The target is a bacterial carrier domain-containing protein, and the chain used here may be just one domain of it.

Target sequence: MKFKEEILKSLIADIFGVDAKSINEDTSIDTVDEWDSIKHLNLILALESEFDVTFSEQETVEILNYPLIVLTLKEHGIEFI

The binder is a helical miniprotein of 68 residues that starts from this sequence: SLAGRISSLQKRIAVANRKIGGYEQIRDNGEIEEFEAKRQLWEDLKIVRQQLEDELAETEAAYAAENN

Backbone model:
């Protein structure tokens, strides 16, 4: 399925309460102060529901930055335009 | 839009229910060691689900107020 990358950035920004324009390749649990364990689970739920994918438990704990989120969604058959 | 937000929250809650149900099935199957390894995630998911349900209720109230 094909999605606009802006949709992914807006989703992430909404979860963490930050500006969508601030979401980039450096966005991670280490650079976003608002990224805690509860918001991380919110992010996982939002990604699975929006993109109709199911992450493994390993993927759930490993997707802690924007490049990995993109890569993992691509591994599940998502394309970004 | 408020209607779009309601739909998004409902979908997130459905995913949460599925994940929570899966952990509870592990417990109910008697896989006690596996359940205990995942107990914190199960507890955190219930917290997240409650937050989503609260946000849904607030959003539904706002939507009703705009549309009588």
């Amino acid at each position: 399925m094909k999605f606009k990358e802006e949709i992914l950035k807006s989703l992430i920004a909404d979860i963490f309460g930050v500006d969508a324009k601030s979401i980039n390749e450096d966005t991670s649990i280490d650079t976003v102060d608002e990224w805690d364990s509860i918001k991380h689970l919110n992010l996982i739920l939002a990604l699975e529901s929006e993109f109709d994918v199911t992450f493994s438990e390993q993927e759930t704990v490993e997707i802690l930055n924007y490049p990995l989120i993109v890569l993992t969604l691509k591994e599940h058959g998502i394309e970004f335009i | 839009s408020l209607a779009g937000r309601i739909s998004s929250l409902q979908k997130r809650i459905a995913v949460a229910n599925r994940k929570i149900g899966g952990y509870e099935q592990i417990r109910d199957n008697g896989e006690i060691e596996e359940f205990e390894a995942k107990r914190q995630l199960w507890e955190d998911l219930k917290i997240v689900r409650q937050q989503l349900e609260d946000e849904l209720a607030e959003t539904e109230a706002a939507y009703a107020a705009e549309n009588n």

The site is mostly helical. Target residues I38, L41, L45 and A46 form a nonpolar patch, accompanied by the polar N42 and S49 and the acidic D14, E48 and E57. In the starting design, the binder's first helix lays R12, V15, A16 and K19 over the surface around target L45, while its second helix covers target I38 and L41. Both chains have an L41 and an L45, so these are always identified by chain.

The structures are computed, and every gain or loss in binding is a prediction, with nothing measured. Each round alters the running best, initially the starting design, and is judged against it.

Round 1 makes the change K19->D in the binder's first helix, where the lysine lies against target L45 and forms a salt bridge with target E48. The variant ranks worse and is dropped. It has no reliable modelled position on the target, so the reason must be inferred: aspartate lacks lysine's long carbon stem and would bring a negative charge toward a glutamate.

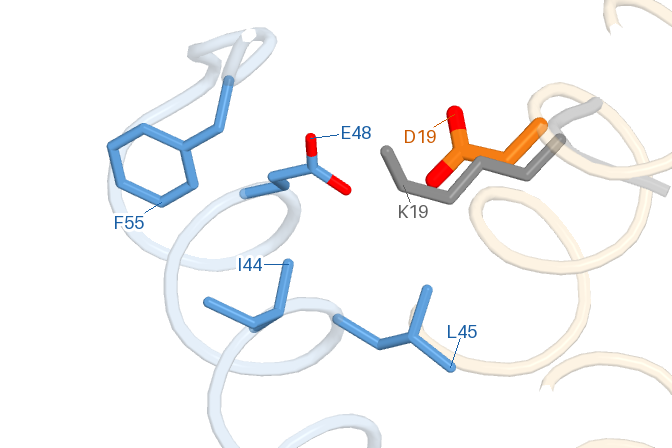
K19->D beside target I44, L45, E48 and F55, with the old side chain in gray, the new one in orange and target residues in blue. Dashes in these pictures mark polar contacts in a single prediction; the text goes by what most predictions agree on, which may be fewer bonds.

Round 2 tries I32->E in the second helix, at a position with no lasting contact with the target. The change is predicted to be harmless, though it brings no gain and is not kept. The glutamate finds no partner either, which probably explains why so different a side chain is tolerated.

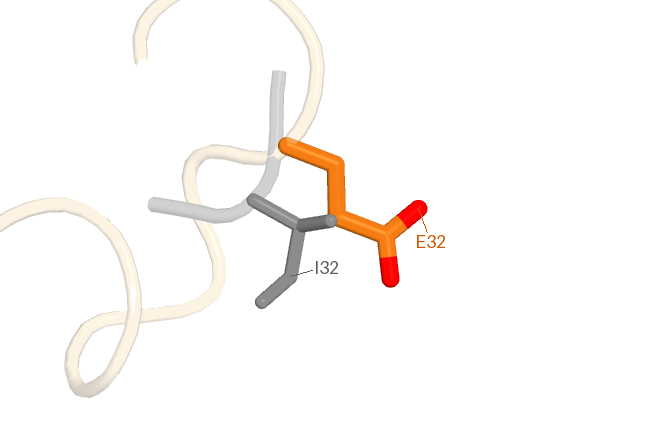
I32->E, with no target residue near enough to draw.

In round 3 the change is R12->L, replacing a first-helix arginine that rests on target A46. This design ranks far worse, and its placement on the target is uncertain. Leucine might seem a natural neighbor for alanine, but the result suggests that the arginine supplies more than nonpolar surface, perhaps reach or positive charge.

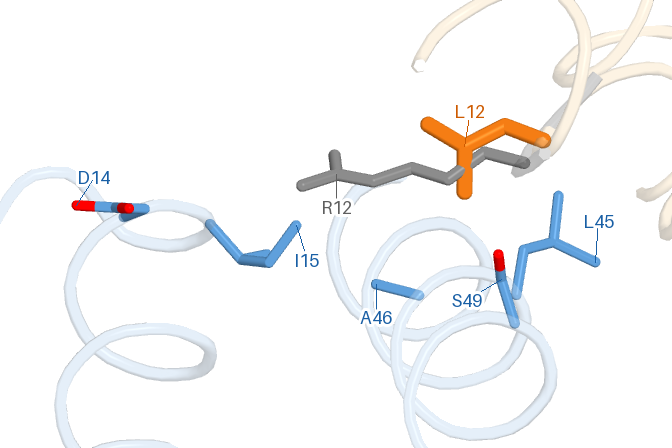
R12->L with target D14, I15, L45, A46 and S49.

Round 4 replaces the same arginine, still against target A46, through R12->M. The change is predicted to be very harmful, and no dependable complex emerges. Methionine is flexible and unbranched, so those qualities appear insufficient. The missing feature may be the charged guanidinium group, which would suit an acidic target, although the arginine's contacts include no salt bridge to confirm this.

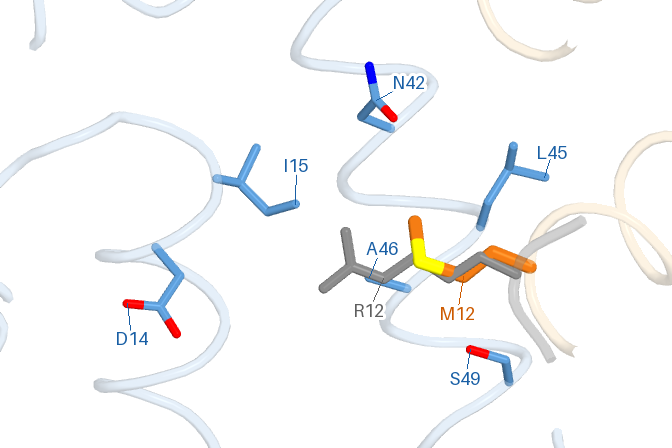
R12->M among target D14, I15, N42, L45, A46 and S49.

Round 5 introduces S7->R at a first-helix serine that does not engage the target. The ranking is about the same, and the serine stays. The arginine also makes no stable contact, suggesting that extra positive charge does little unless it is placed near a partner.

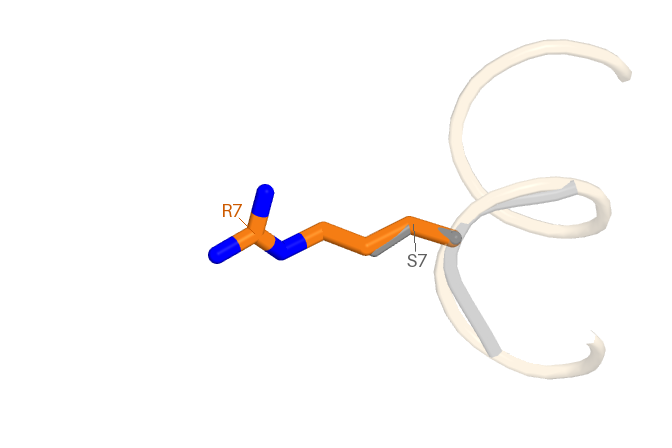
S7->R, with no target residue within drawing range.

Round 6 shortens a second-helix side chain that leans on target I38, with I47->V. The change is predicted to be harmless but is not adopted. Valine meets the same target residue, so this contact seems able to spare one carbon.

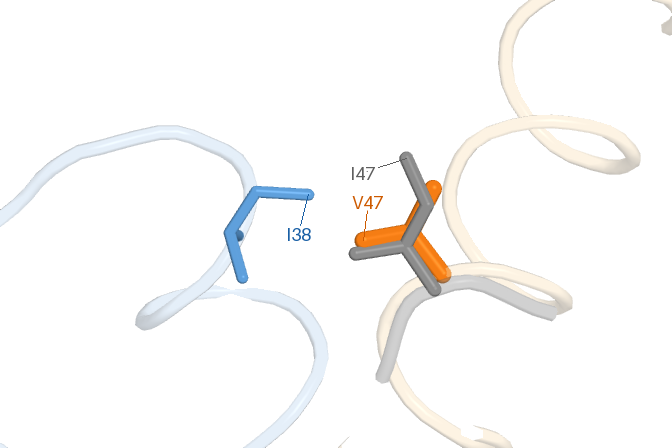
I47->V next to target I38.

Round 7 makes V48->M at the neighboring binder position, where valine nestles among target I38, L41 and N42. The design ranks worse, leaving the starting sequence as the running best. No bound arrangement can be assigned with confidence. Plausibly the longer side chain has too little room where the helices meet.

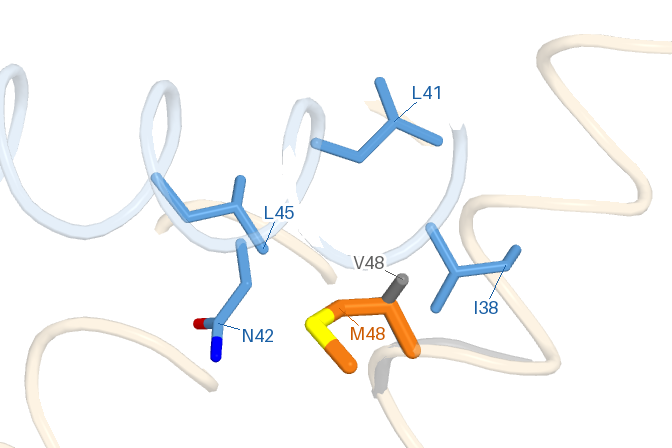
V48->M facing target I38, L41, N42 and L45.

Round 8 brings K38->L to the second helix, where the lysine both lies against target E57 and pairs with its charge. The variant ranks far better and becomes the running best. Leucine keeps the contact with E57 without the salt bridge, and binder Y23 now settles against that glutamate too. An exposed ion pair is often worth little because water competes for both charges, and replacing this lysine may let the surfaces fit more closely. The contacts only partly explain so large a gain.

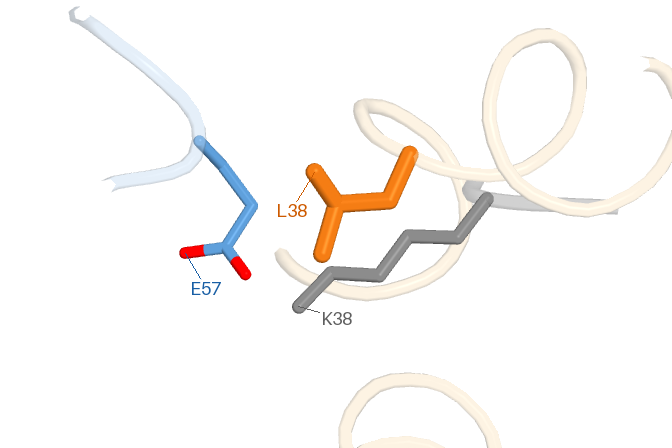
K38->L beside target E57.

Round 9 combines R12->Y and V48->I. In the running best, the arginine touches target L45 and A46, and the valine touches target I38, L41 and N42. Together the changes are predicted to be very harmful, and the binder has no trustworthy placement. Earlier rounds cast suspicion on the loss of arginine, but the larger isoleucine could also crowd the interface, and the two effects cannot be separated.

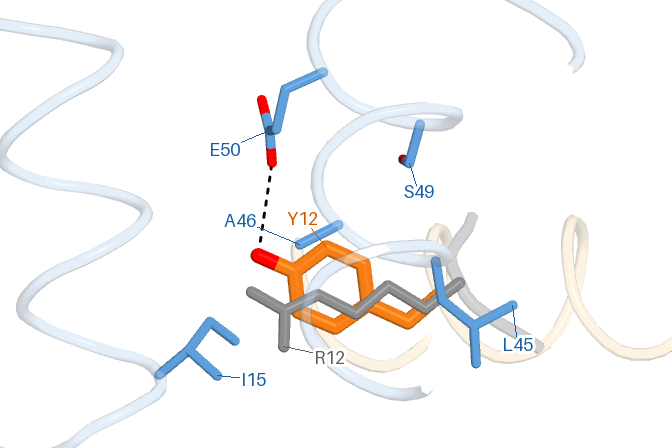
R12->Y with target I15, L45, A46, S49 and E50.

Round 10 applies V48->A to the valine seated among target I38, L41 and N42. This ranks better and is carried forward alongside binder L38. Alanine only grazes those three residues and target L45. Elsewhere, binder Q51 gains a hydrogen bond to target N42, and binder R5 recovers the salt bridge to target D14 seen at the start. A smaller side chain may let the helices settle so that these polar groups meet, a reading that also fits the poorer designs containing methionine or isoleucine here.

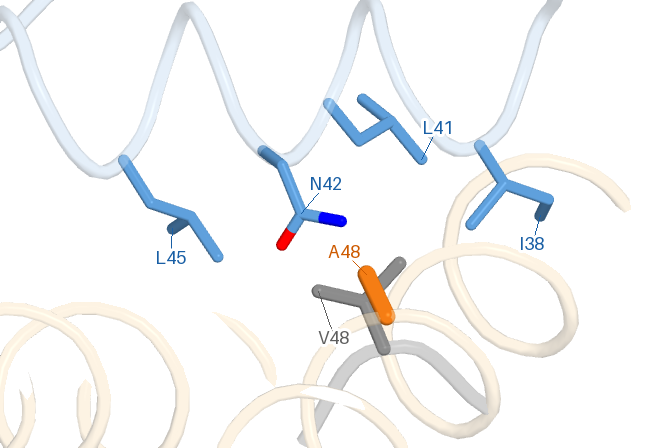
V48->A facing target I38, L41, N42 and L45.

Round 11 tests I32->Y, where the binder's isoleucine still has no regular partner on the target. The ranking hardly moves, and the running best stands. Tyrosine, like glutamate before it, forms no persistent contact, as expected of a position outside the interface.

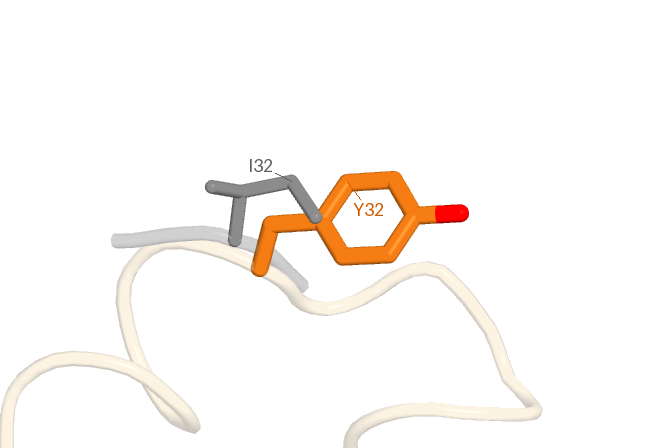
I32->Y, with no target residue close enough to appear.

In round 12, Q51->I replaces the second-helix glutamine that hydrogen-bonds to target N42. The change is predicted to be harmless, and glutamine is retained. Isoleucine cannot make that bond and only brushes target I38 and N42. Either this light contact compensates, or the hydrogen bond accounts for little of the gain in round 10.

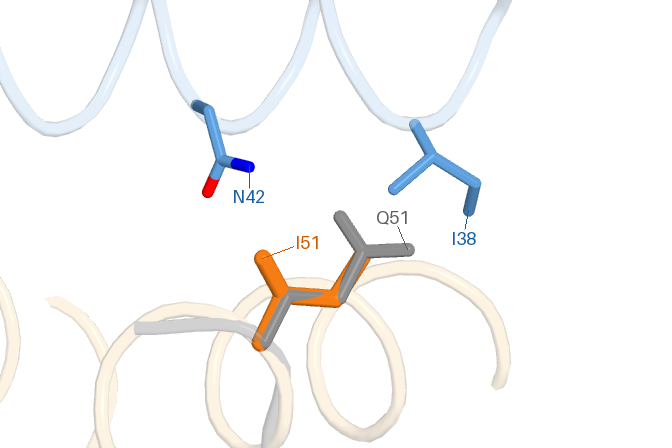
Q51->I near target I38 and N42.

Round 13 makes R12->N at the arginine lying across target L45 and A46. The design ranks far worse. Asparagine still meets target L45 and adds a hydrogen bond to target S49, but other contacts disappear: binder R5 with target D14, binder L45 with target L45, and the hydrogen bond that binder Y23 has by now formed with target E57. Such scattered losses suggest that the arginine helps seat the whole binder, a role that a local hydrogen bond does not replace.

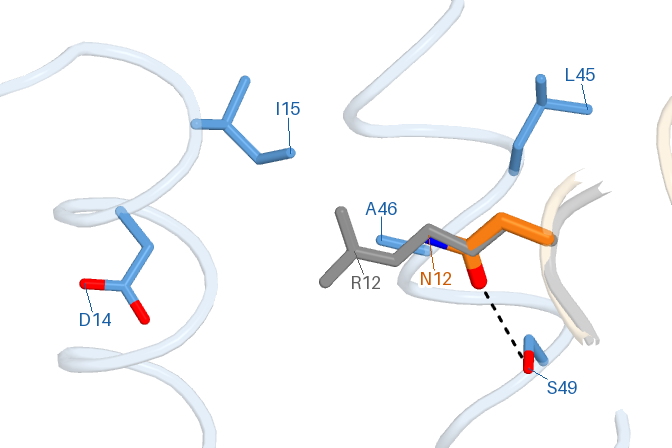
R12->N among target D14, I15, L45, A46 and S49.

Round 14 pairs K19->R with L41->A. The lysine rests on target L45 and bridges to target E48, while binder L41 contacts target L41 and E57. The pair is predicted to be very harmful. Arginine forms salt bridges with target E48 and E57 and a hydrogen bond to the backbone of target F55, but no longer covers target L45, and alanine scarcely reaches target L41. Lost nonpolar packing may outweigh the added polar contacts, though neither change can be blamed individually.

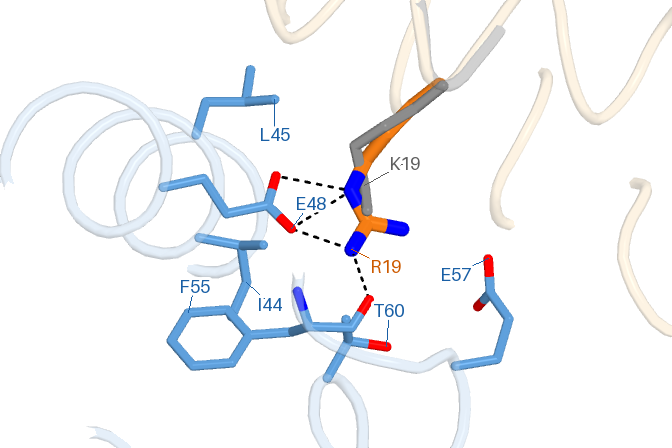
K19->R with target I44, L45, E48, F55, E57 and T60.

Round 15 turns to R18->H in the first helix. This arginine began with a salt bridge to target E48 but now only skims E48 and target T54. The variant ranks about level and is not kept. Histidine holds no contact, and the hydrogen bond from binder Y23 to target E57 also lapses, so neither that bond nor the arginine appears essential.

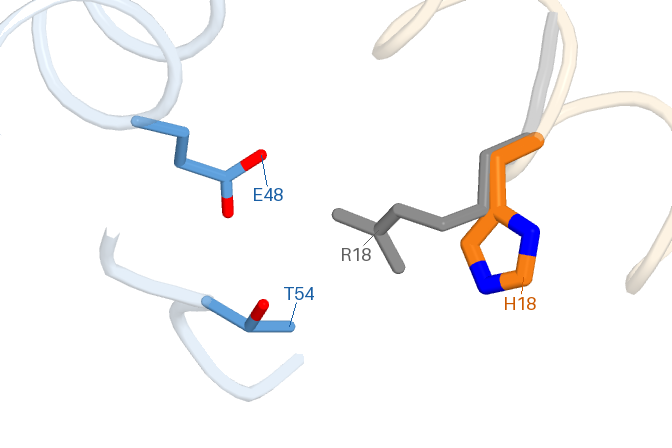
R18->H near target E48 and T54.

Round 16 joins E24->D, at a first-helix position without a steady target partner, to L38->R, where leucine now touches target E57 only lightly. The combination is predicted to be helpful, and both changes enter the running best. The aspartate stays out of contact, while the arginine lies along target E57 and forms a salt bridge with it. Binder L45 loses its contact with target L45.

Position 38 is the likelier source of the gain, but no variant isolates it. Charge alone is a poor explanation, since lysine also made a salt bridge and ranked far worse than leucine. Arginine's broad, flat end may fit better, or the setting may have shifted since V48->A.

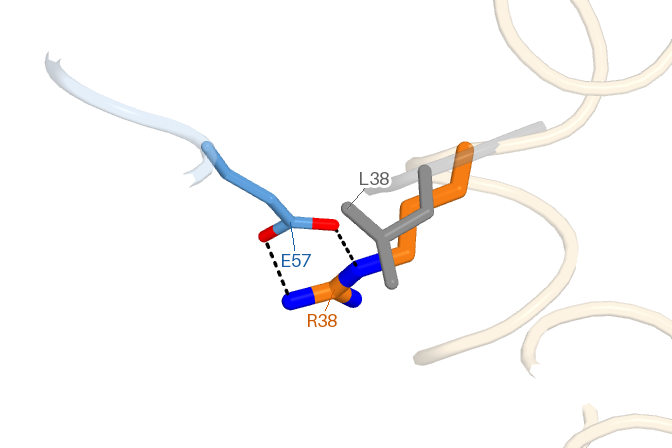
L38->R beside target E57.

Round 17 places L45->P in the binder's second helix, where the leucine presses on target L41. The result ranks far worse, with no well-defined complex. Proline lacks the backbone hydrogen that helical bonding needs, so it probably distorts this helix as well as removing a nonpolar contact.

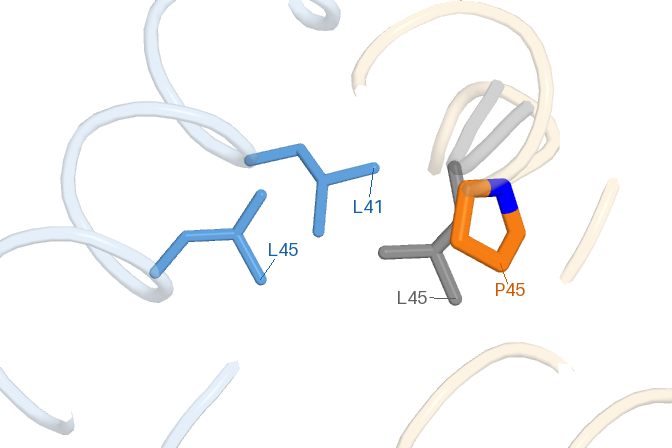
Binder L45->P opposite target L41 and L45.

Round 18 makes A16->V and L41->Y. Binder A16 sits against target L45, and binder L41 against target L41. The double change is predicted to be very harmful. Both new residues keep those partners, and binder K11 gains contact with target S49, but binder R12 loses its packing with target L45 and binder R38 its packing with target E57. Added bulk in the center may push the surfaces out of register, with each change's share unknown.

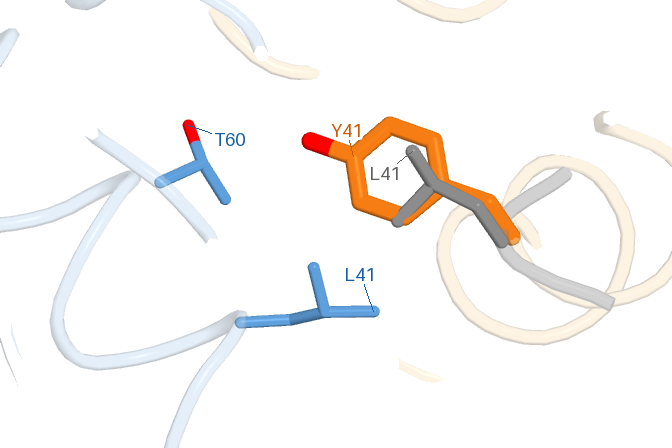
Binder L41->Y with target L41 and T60.

Round 19 combines S7->R and S8->T, at adjacent first-helix serines with no sustained target contact. The design ranks about the same, and neither change is kept. Neither new side chain engages the target. Binder R12 loses its contact with target L45 at no evident cost, which suggests that its importance lies in something else.

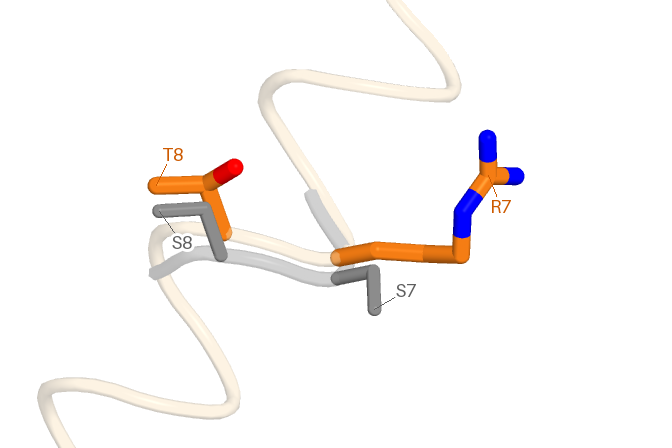
S7->R and S8->T, with no target residue near enough to show.

The best design overall is the one from round 16. It differs from the start by E24->D, K38->R (by way of leucine) and V48->A, ranks far better than the starting design, and has a confidently predicted interface.

Final sequence: SLAGRISSLQKRIAVANRKIGGYDQIRDNGEIEEFEARRQLWEDLKIARQQLEDELAETEAAYAAENN

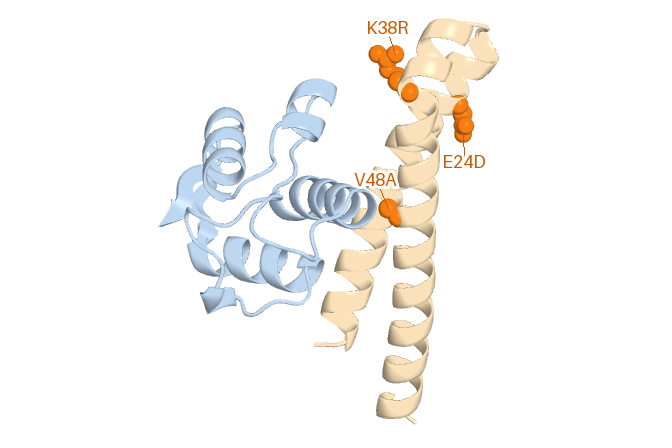
The whole final complex, with the target in pale blue, the binder in pale orange and the side chains that differ from the start as orange spheres.

The predictions favor a binder that covers this target's nonpolar patch closely and meets the surrounding acids with long, basic side chains. On the binder's first helix, the clearest preference is for arginine at position 12, against target L45 and A46, since every design without it ranks far worse. Binder V15 and A16 add cover over target L45, and lysine at 19 both touches that leucine and pairs with target E48. On the second helix, binder L41 and L45 meet target L41, binder D44 and I47 meet target I38, and position 48 does best with a small alanine.

Toward the edges, binder R5 pairs with target D14 and binder R38 with target E57. Designs with leucine or arginine at 38 are favored over the original with lysine. Binder positions 7, 8, 18, 32, 47 and 51 tolerate the substitutions tried. The predictions argue against an acid at 19, a long side chain at 48 and proline within the contacting helix. Less certainly, because those changes came in pairs, they also argue against shrinking or enlarging binder L41 and against adding bulk at binder A16.